# Edits to a minibinder against ribosomal protein uL24

The target was large ribosomal subunit protein uL24.

Target sequence: MIKLKVKKGDEVVIITGKYKGKKGKVLKVFPEENTVVVSGVNLVKKHTKPNKMSEGGIITQESPIHISNIAHIDPKTGNPTKVAFKFLEDGSKVRVAKKSGEIIGKVGNNVKV

Starting binder: DYDREAVLKKLRKIERRAESIMLDLDFIENQLTSLEKRNIVAEMYNDVDDLKIDVMQMILHLE

Folding the sequences together gives this model.
Amino acid sequence: MIKLKVKKGDEVVIITGKYKGKKGKVLKVFPEENTVVVSGVNLVKKHTKPNKMSEGGIITQESPIHISNIAHIDPKTGNPTKVAFKFLEDGSKVRVAKKSGEIIGKVGNNVKV
Amino acid sequence: DYDREAVLKKLRKIERRAESIMLDLDFIENQLTSLEKRNIVAEMYNDVDDLKIDVMQMILHLE
Repeated sequence: MIKLKVKKGDEVVIITGKYKGKKGKVLKVFPEENTVVVSGVNLVKKHTKPNKMSEGGIITQESPIHISNIAHIDPKTGNPTKVAFKFLEDGSKVRVAKKSGEIIGKVGNNVKV
Repeated sequence: DYDREAVLKKLRKIERRAESIMLDLDFIENQLTSLEKRNIVAEMYNDVDDLKIDVMQMILHLE
């Protein structure tokens, strides 16, 4: 299974569809489906059924979006960017914005120094 | 006009092949100990991932 470059908490922008231009933080990642949940984007209404201690109703929640519809936001320029993996001199693996080279975050692979 | 389904089939095949290449590159990266060589392999991985993303976006455009 390929590890996605998108992680929970990343700043992303929608690049296609009815939400094009909307920005948000990634709330959840589904690597096997290549989808993510982005805060405030792709909101759907869900009818909840009454049960034991809960009254039914209508709730609004974010629905998953395929990763082909999003791009990372370059933290330096604020523009959409592709992401690259890079190893720093201390052996840590990081994600960088390709255009600026700015570090977005760590990948989570810890190489002993 | 063109055979849309045949084009989509080829694009999906390219996507799967790119994933296979990325798995192999990830394996090689993990075997290497030299920081310089690991970065060379990471660059190859990044280039293949960029192709995969472009293919996925093309599929979206045609669907």

Nothing was measured in the lab: every structure and outcome here was a computer prediction.

## Asp50Asn

Asp50, on the binder's second helix, formed a salt bridge with target Lys98. The mutant carrying Asp50Asn was predicted to underperform the starting design in binding. It could not be placed reliably on the target. Asparagine keeps the size but removes the charge, so the charge probably mattered.

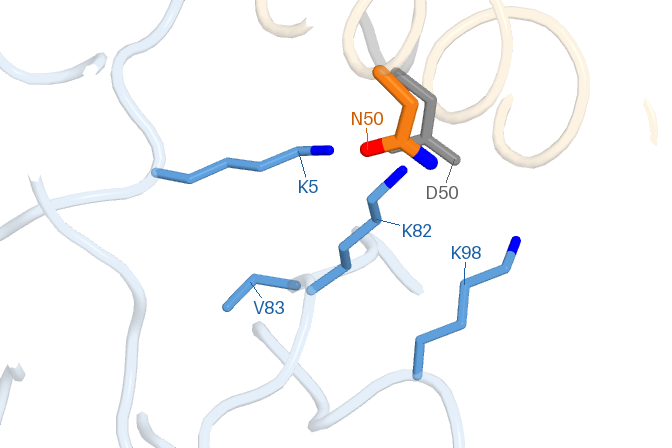
Asp50Asn, with the old side chain in gray, the new in orange, and target Lys5, Lys82, Val83 and Lys98 in blue. Each close-up shows one of several predicted models, with close polar atoms joined by dashes; a bond that most other predictions lack is treated as absent in the text.

## Asn39Val

Binder Asn39, on helix 2, lay against target Phe87 and hydrogen-bonded to its backbone. The Asn39Val edit decreased predicted affinity and left the binding geometry uncertain. Valine's side chain cannot make that hydrogen bond, a likely reason.

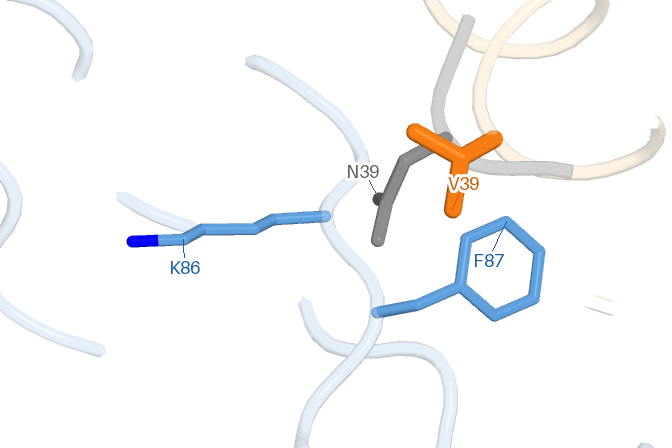
Asn39Val with target Lys86 and Phe87.

## Asn46Leu

Further along helix 2, Asn46 touched target Ala84 and hydrogen-bonded to target Lys5 and the Phe85 backbone. Asn46Leu greatly weakened the modelled interaction, and no dependable complex emerged. Leucine is similar in size but nonpolar, suggesting that the hydrogen bonds were important.

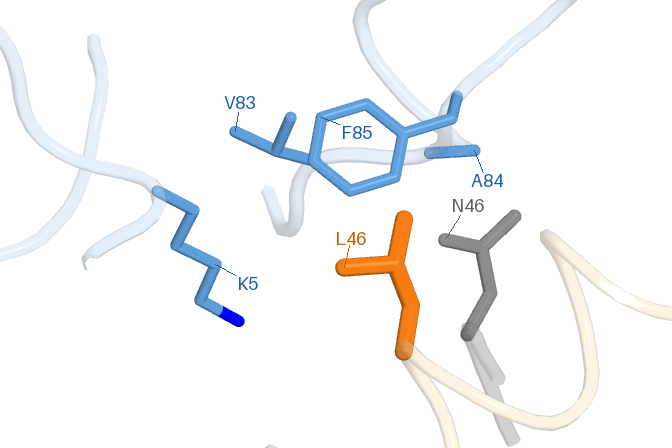
Asn46Leu with target Lys5, Val83, Ala84 and Phe85.

## Met22Leu

Binder Met22, on helix 1, rested against target Ile2. Versus the starting design, still the best so far, Met22Leu was predicted to bind about equally well. Leucine kept the contact, so either hydrophobic side chain seemed adequate. The edit was not kept.

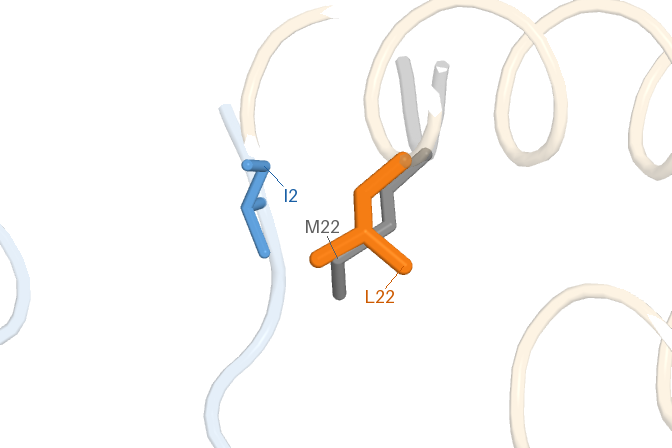
Met22Leu beside target Ile2.

## Glu19Ile

Glu19, also on helix 1, only grazed target Ile2. The Glu19Ile mutant roughly matched the start in predicted binding. Isoleucine settled against Ile2, and binder Leu60 met target His66, but the extra contact brought no clear benefit and the edit was set aside.

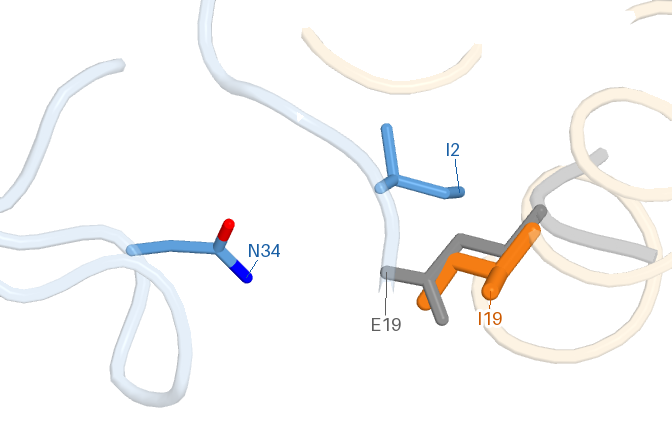
Glu19Ile with target Ile2 and Asn34.

## Glu29His + Asp54Glu + Gln57Ile

On the binder's first helix, Glu29 touched target Phe87 and paired with target Lys93. On its second, Asp54 formed a salt bridge with target Lys82, and Gln57 lay against target Ser68. Together, the three edits sharply decreased computed affinity, leaving no trustworthy placement on the target. Losing the charge opposite Lys93 may have contributed, but no edit was tested alone.

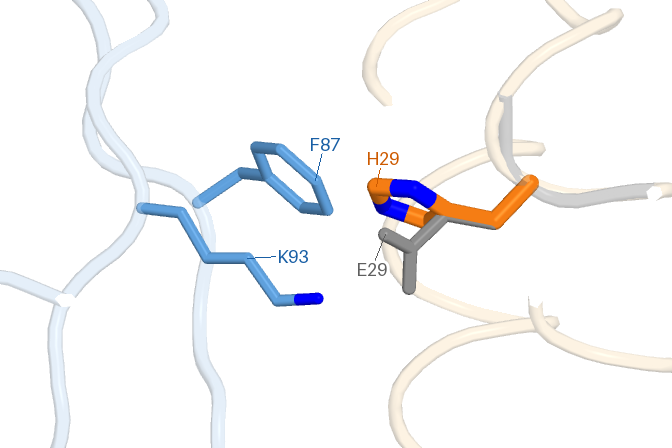
Glu29His, laid onto the earlier design's pose, with target Phe87 and Lys93.

## Glu19Asp

Glu19Asp shortened the binder's acidic side chain at the edge of target Ile2. It left the modelled interaction about as strong as before. Aspartate also just brushed Ile2, while binder Asp49 gained packing against target Lys5. Neither acid seemed to contribute much at position 19, and glutamate stayed.

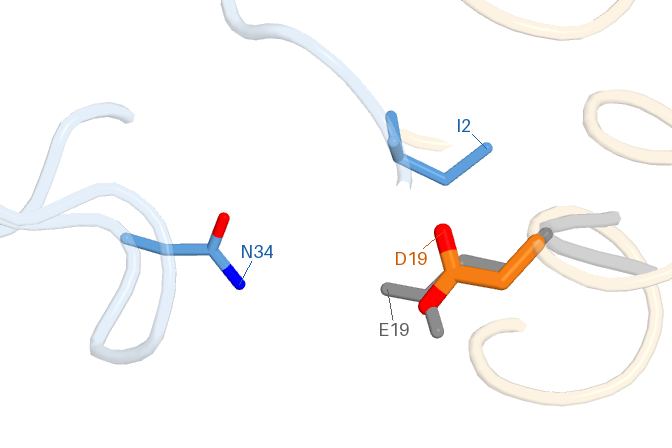
Glu19Asp with target Ile2 and Asn34.

## Leu23Phe + Ala42Val + Asp50Pro

Binder Leu23, on helix 1, touched target Ile2, while on helix 2 Ala42 sat against target Phe87 and Asp50 paired with target Lys98. Versus the start, this mutant was predicted to be the weaker binder. Its position on the target was too uncertain to read contacts from. The larger side chains might have crowded the interface, and proline removed a charge, but their effects could not be separated here.

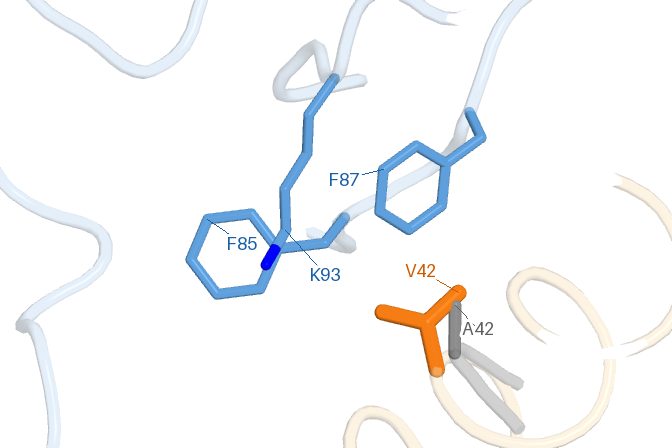
Ala42Val with target Phe85, Phe87 and Lys93.

## Asp50Pro

This mutant changed only binder Asp50, the partner of target Lys98. It underperformed the start in predicted binding, again without a reliable complex. Proline alone was thus enough to do harm. Like asparagine it cannot form the salt bridge, and it also tends to disrupt helices.

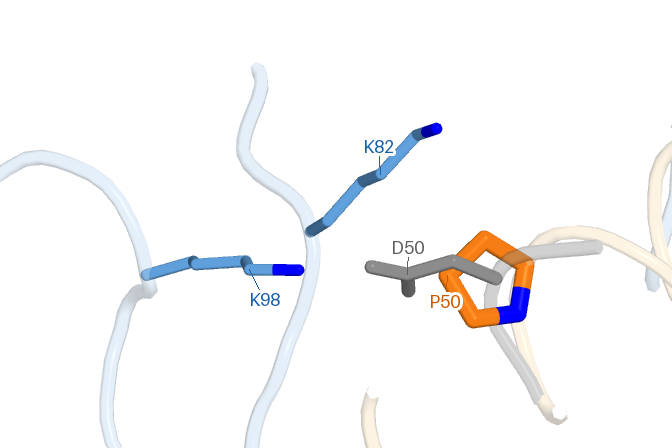
Asp50Pro with target Lys82 and Lys98.

## Gln57Arg

Binder Gln57, toward the end of helix 2, rested against target Ser68. Gln57Arg increased predicted affinity, and this mutant became the best design so far. Arginine kept that contact and added a hydrogen bond to the Ser68 backbone. Binder Ile53 and Leu60 came against target Ser68 and His66, respectively, although binder Asp54 lost its salt bridge with target Lys82. The long hydrogen-bond donor probably helped seat this end of the helix.

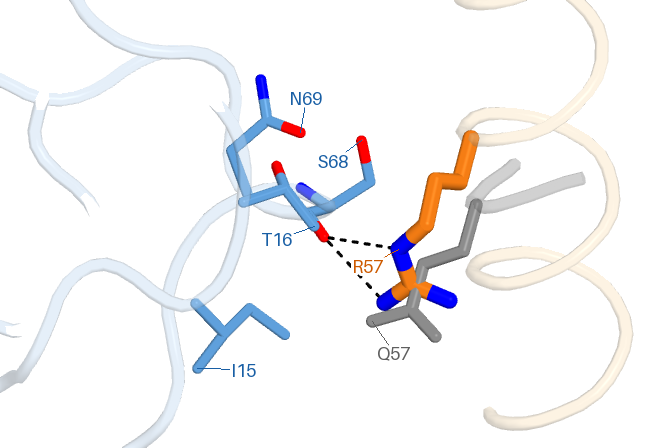
Gln57Arg with target Ile15, Thr16, Ser68 and Asn69.

## Glu19Phe + Asp50Glu + Lys52Trp

In the Arg57 design, binder Glu19 touched target Ile2, Lys52 on helix 2 scarcely reached that same residue, and Asp50 paired with target Lys98. The three edits strengthened the modelled interaction, and all were carried forward.

Phe19 lay against target Ile2, Lys112 and Val113, and Trp52 against target Leu4, Asn34 and Lys112. Glu50 formed salt bridges with both target Lys82 and Lys98. The rings plausibly buried more surface while the longer acid reached a second lysine, though this mutant could not apportion the credit.

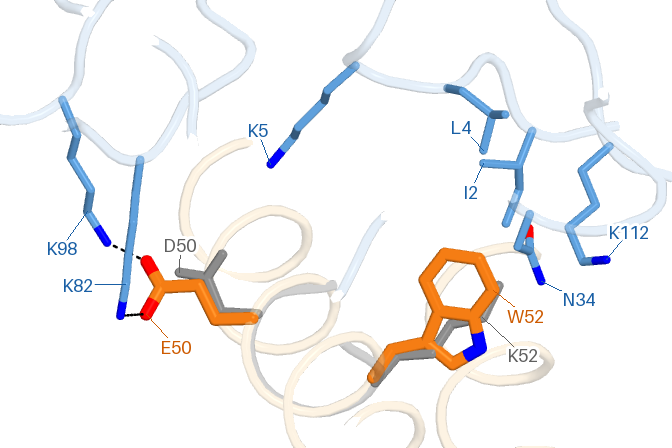
Asp50Glu and Lys52Trp with target Ile2, Leu4, Lys5, Asn34, Lys82, Lys98 and Lys112.

## Leu23Tyr + Trp52Lys + Leu60Asn

Binder Leu23 touched target Met1 and Ile2, Trp52 covered target Leu4, Asn34 and Lys112, and Leu60 met target His66. Versus the best design so far, this mutant was predicted to be a far weaker binder, and it was dropped.

Tyr23 touched only Ile2, Lys52 had no lasting target contact, and Asn60 hydrogen-bonded to target Ser68. Binder Phe19 also lost target Lys112 and Val113. The loss of nonpolar packing was a likely cause, although any of the three edits could have contributed.

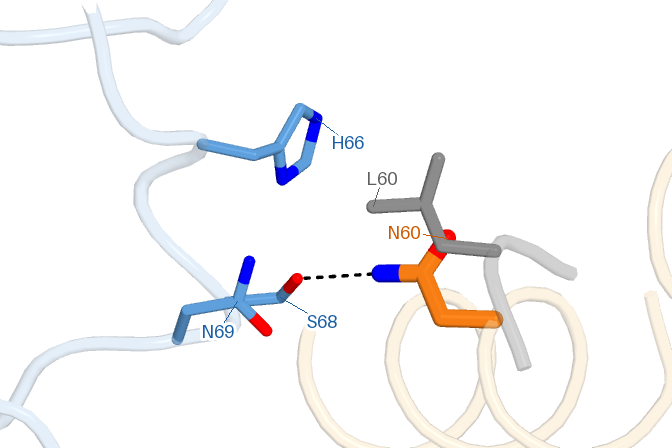
Leu60Asn with target His66, Ser68 and Asn69.

## Asp1Gly

Asp1, in the loop at the binder's N terminus, made no stable contact with the target. The Asp1Gly mutant outperformed the best design so far in predicted binding and replaced it. Glycine made no stable contact either, so the contacts did not explain the gain.

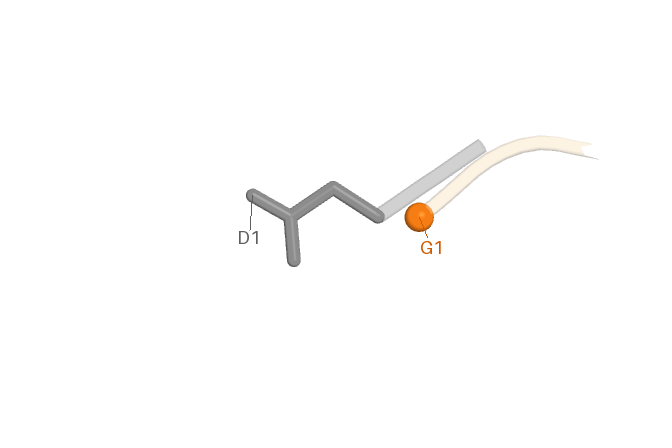
Asp1Gly, with no target residue near enough to be drawn.

## Phe19Glu + Glu50Asp + Leu60Asn

Binder Phe19 touched target Ile2, Lys112 and Val113, Glu50 bridged target Lys82 and Lys98, and Leu60 rested on target His66. The combined edits decreased computed affinity and were not kept.

Glu19 retained only Ile2 and Asp50 only Lys98, while Asn60 hydrogen-bonded to target Asn69. Binder Trp52 traded target Lys112 for Ile2, and binder Ile53 left target Ser68. New polar contacts from binder Asp26 and Tyr45 to target Lys3 apparently did not compensate. Since Trp52 was still present, at least one of the three replaced side chains seemed to matter.

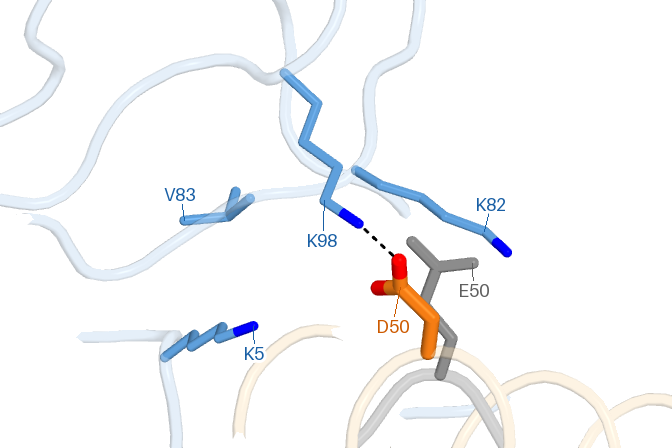
Glu50Asp with target Lys5, Lys82, Val83 and Lys98.

## Ile53Asp

Binder Ile53, on helix 2, nestled against target Ile67 and Ser68. Ile53Asp greatly weakened the predicted interaction, so isoleucine stayed. Aspartate formed a salt bridge with target Lys5 instead, and binder Asn46 lost its hydrogen bond to that lysine. Binder Leu23 also left target Met1, while binder Arg57 gained target Thr16. The new salt bridge probably could not repay the cost of putting a charge at a nonpolar contact and disturbing Asn46.

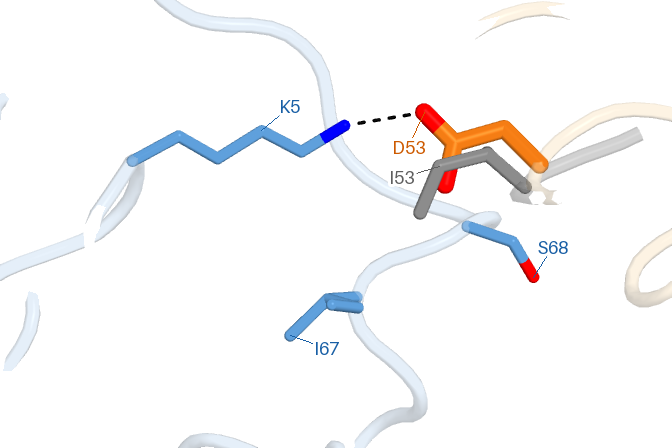
Ile53Asp with target Lys5, Ile67 and Ser68.

## Trp52Arg

Binder Trp52 lay across target Leu4, Asn34 and Lys112. Versus the best design so far, Trp52Arg was predicted to be the weaker binder and was set aside. Arginine hydrogen-bonded to Asn34 but did not reproduce the packing. As in the mutant with lysine here, binder Phe19 lost target Lys112 and Val113, suggesting that tryptophan both covered its own patch and helped hold the target's C-terminal tail against Phe19.

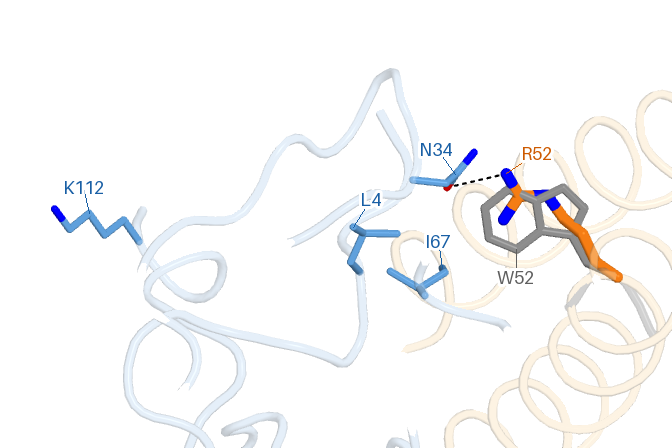
Trp52Arg with target Leu4, Asn34, Ile67 and Lys112.

## The final design

The overall best design carried Asp1Gly + Glu19Phe + Asp50Glu + Lys52Trp + Gln57Arg. It was predicted to bind far better than the start, and its interface was modelled with confidence.

Final binder: GYDREAVLKKLRKIERRAFSIMLDLDFIENQLTSLEKRNIVAEMYNDVDELWIDVMRMILHLE

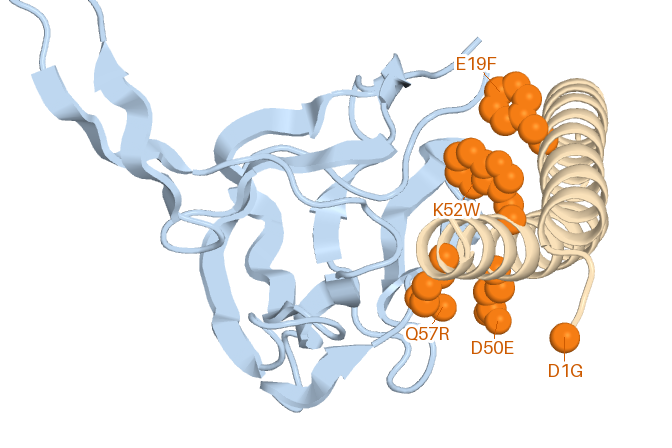
The final complex, with the target in pale blue, the binder in pale orange, and side chains that differ from the start as orange spheres.

## What this target wants from a binder

The predictions favored asparagines at binder positions 39 and 46, hydrogen-bonding to the backbone of the target strand at Phe87 and Phe85. Binder Glu29, Leu35, Arg38, Ala42 and Tyr45 packed around those two target residues. Acids at binder positions 29, 49 and 50 faced target lysines, with the clearest evidence for charge at 50, where glutamate reached two partners.

They also favored a nonpolar side chain at binder position 53, a large aromatic one at 52 and arginine at 57. Binder Phe19, Met22 and Leu23 covered target Ile2, and binder Leu60 met target His66, though their individual importance was less certain. Glycine was preferred at position 1 for no evident reason.

The predictions argued against making either asparagine nonpolar, removing the charge or placing proline at 50, and exchanging the packing at 52 or 53 for a charged side chain, even one that gained a hydrogen bond or salt bridge.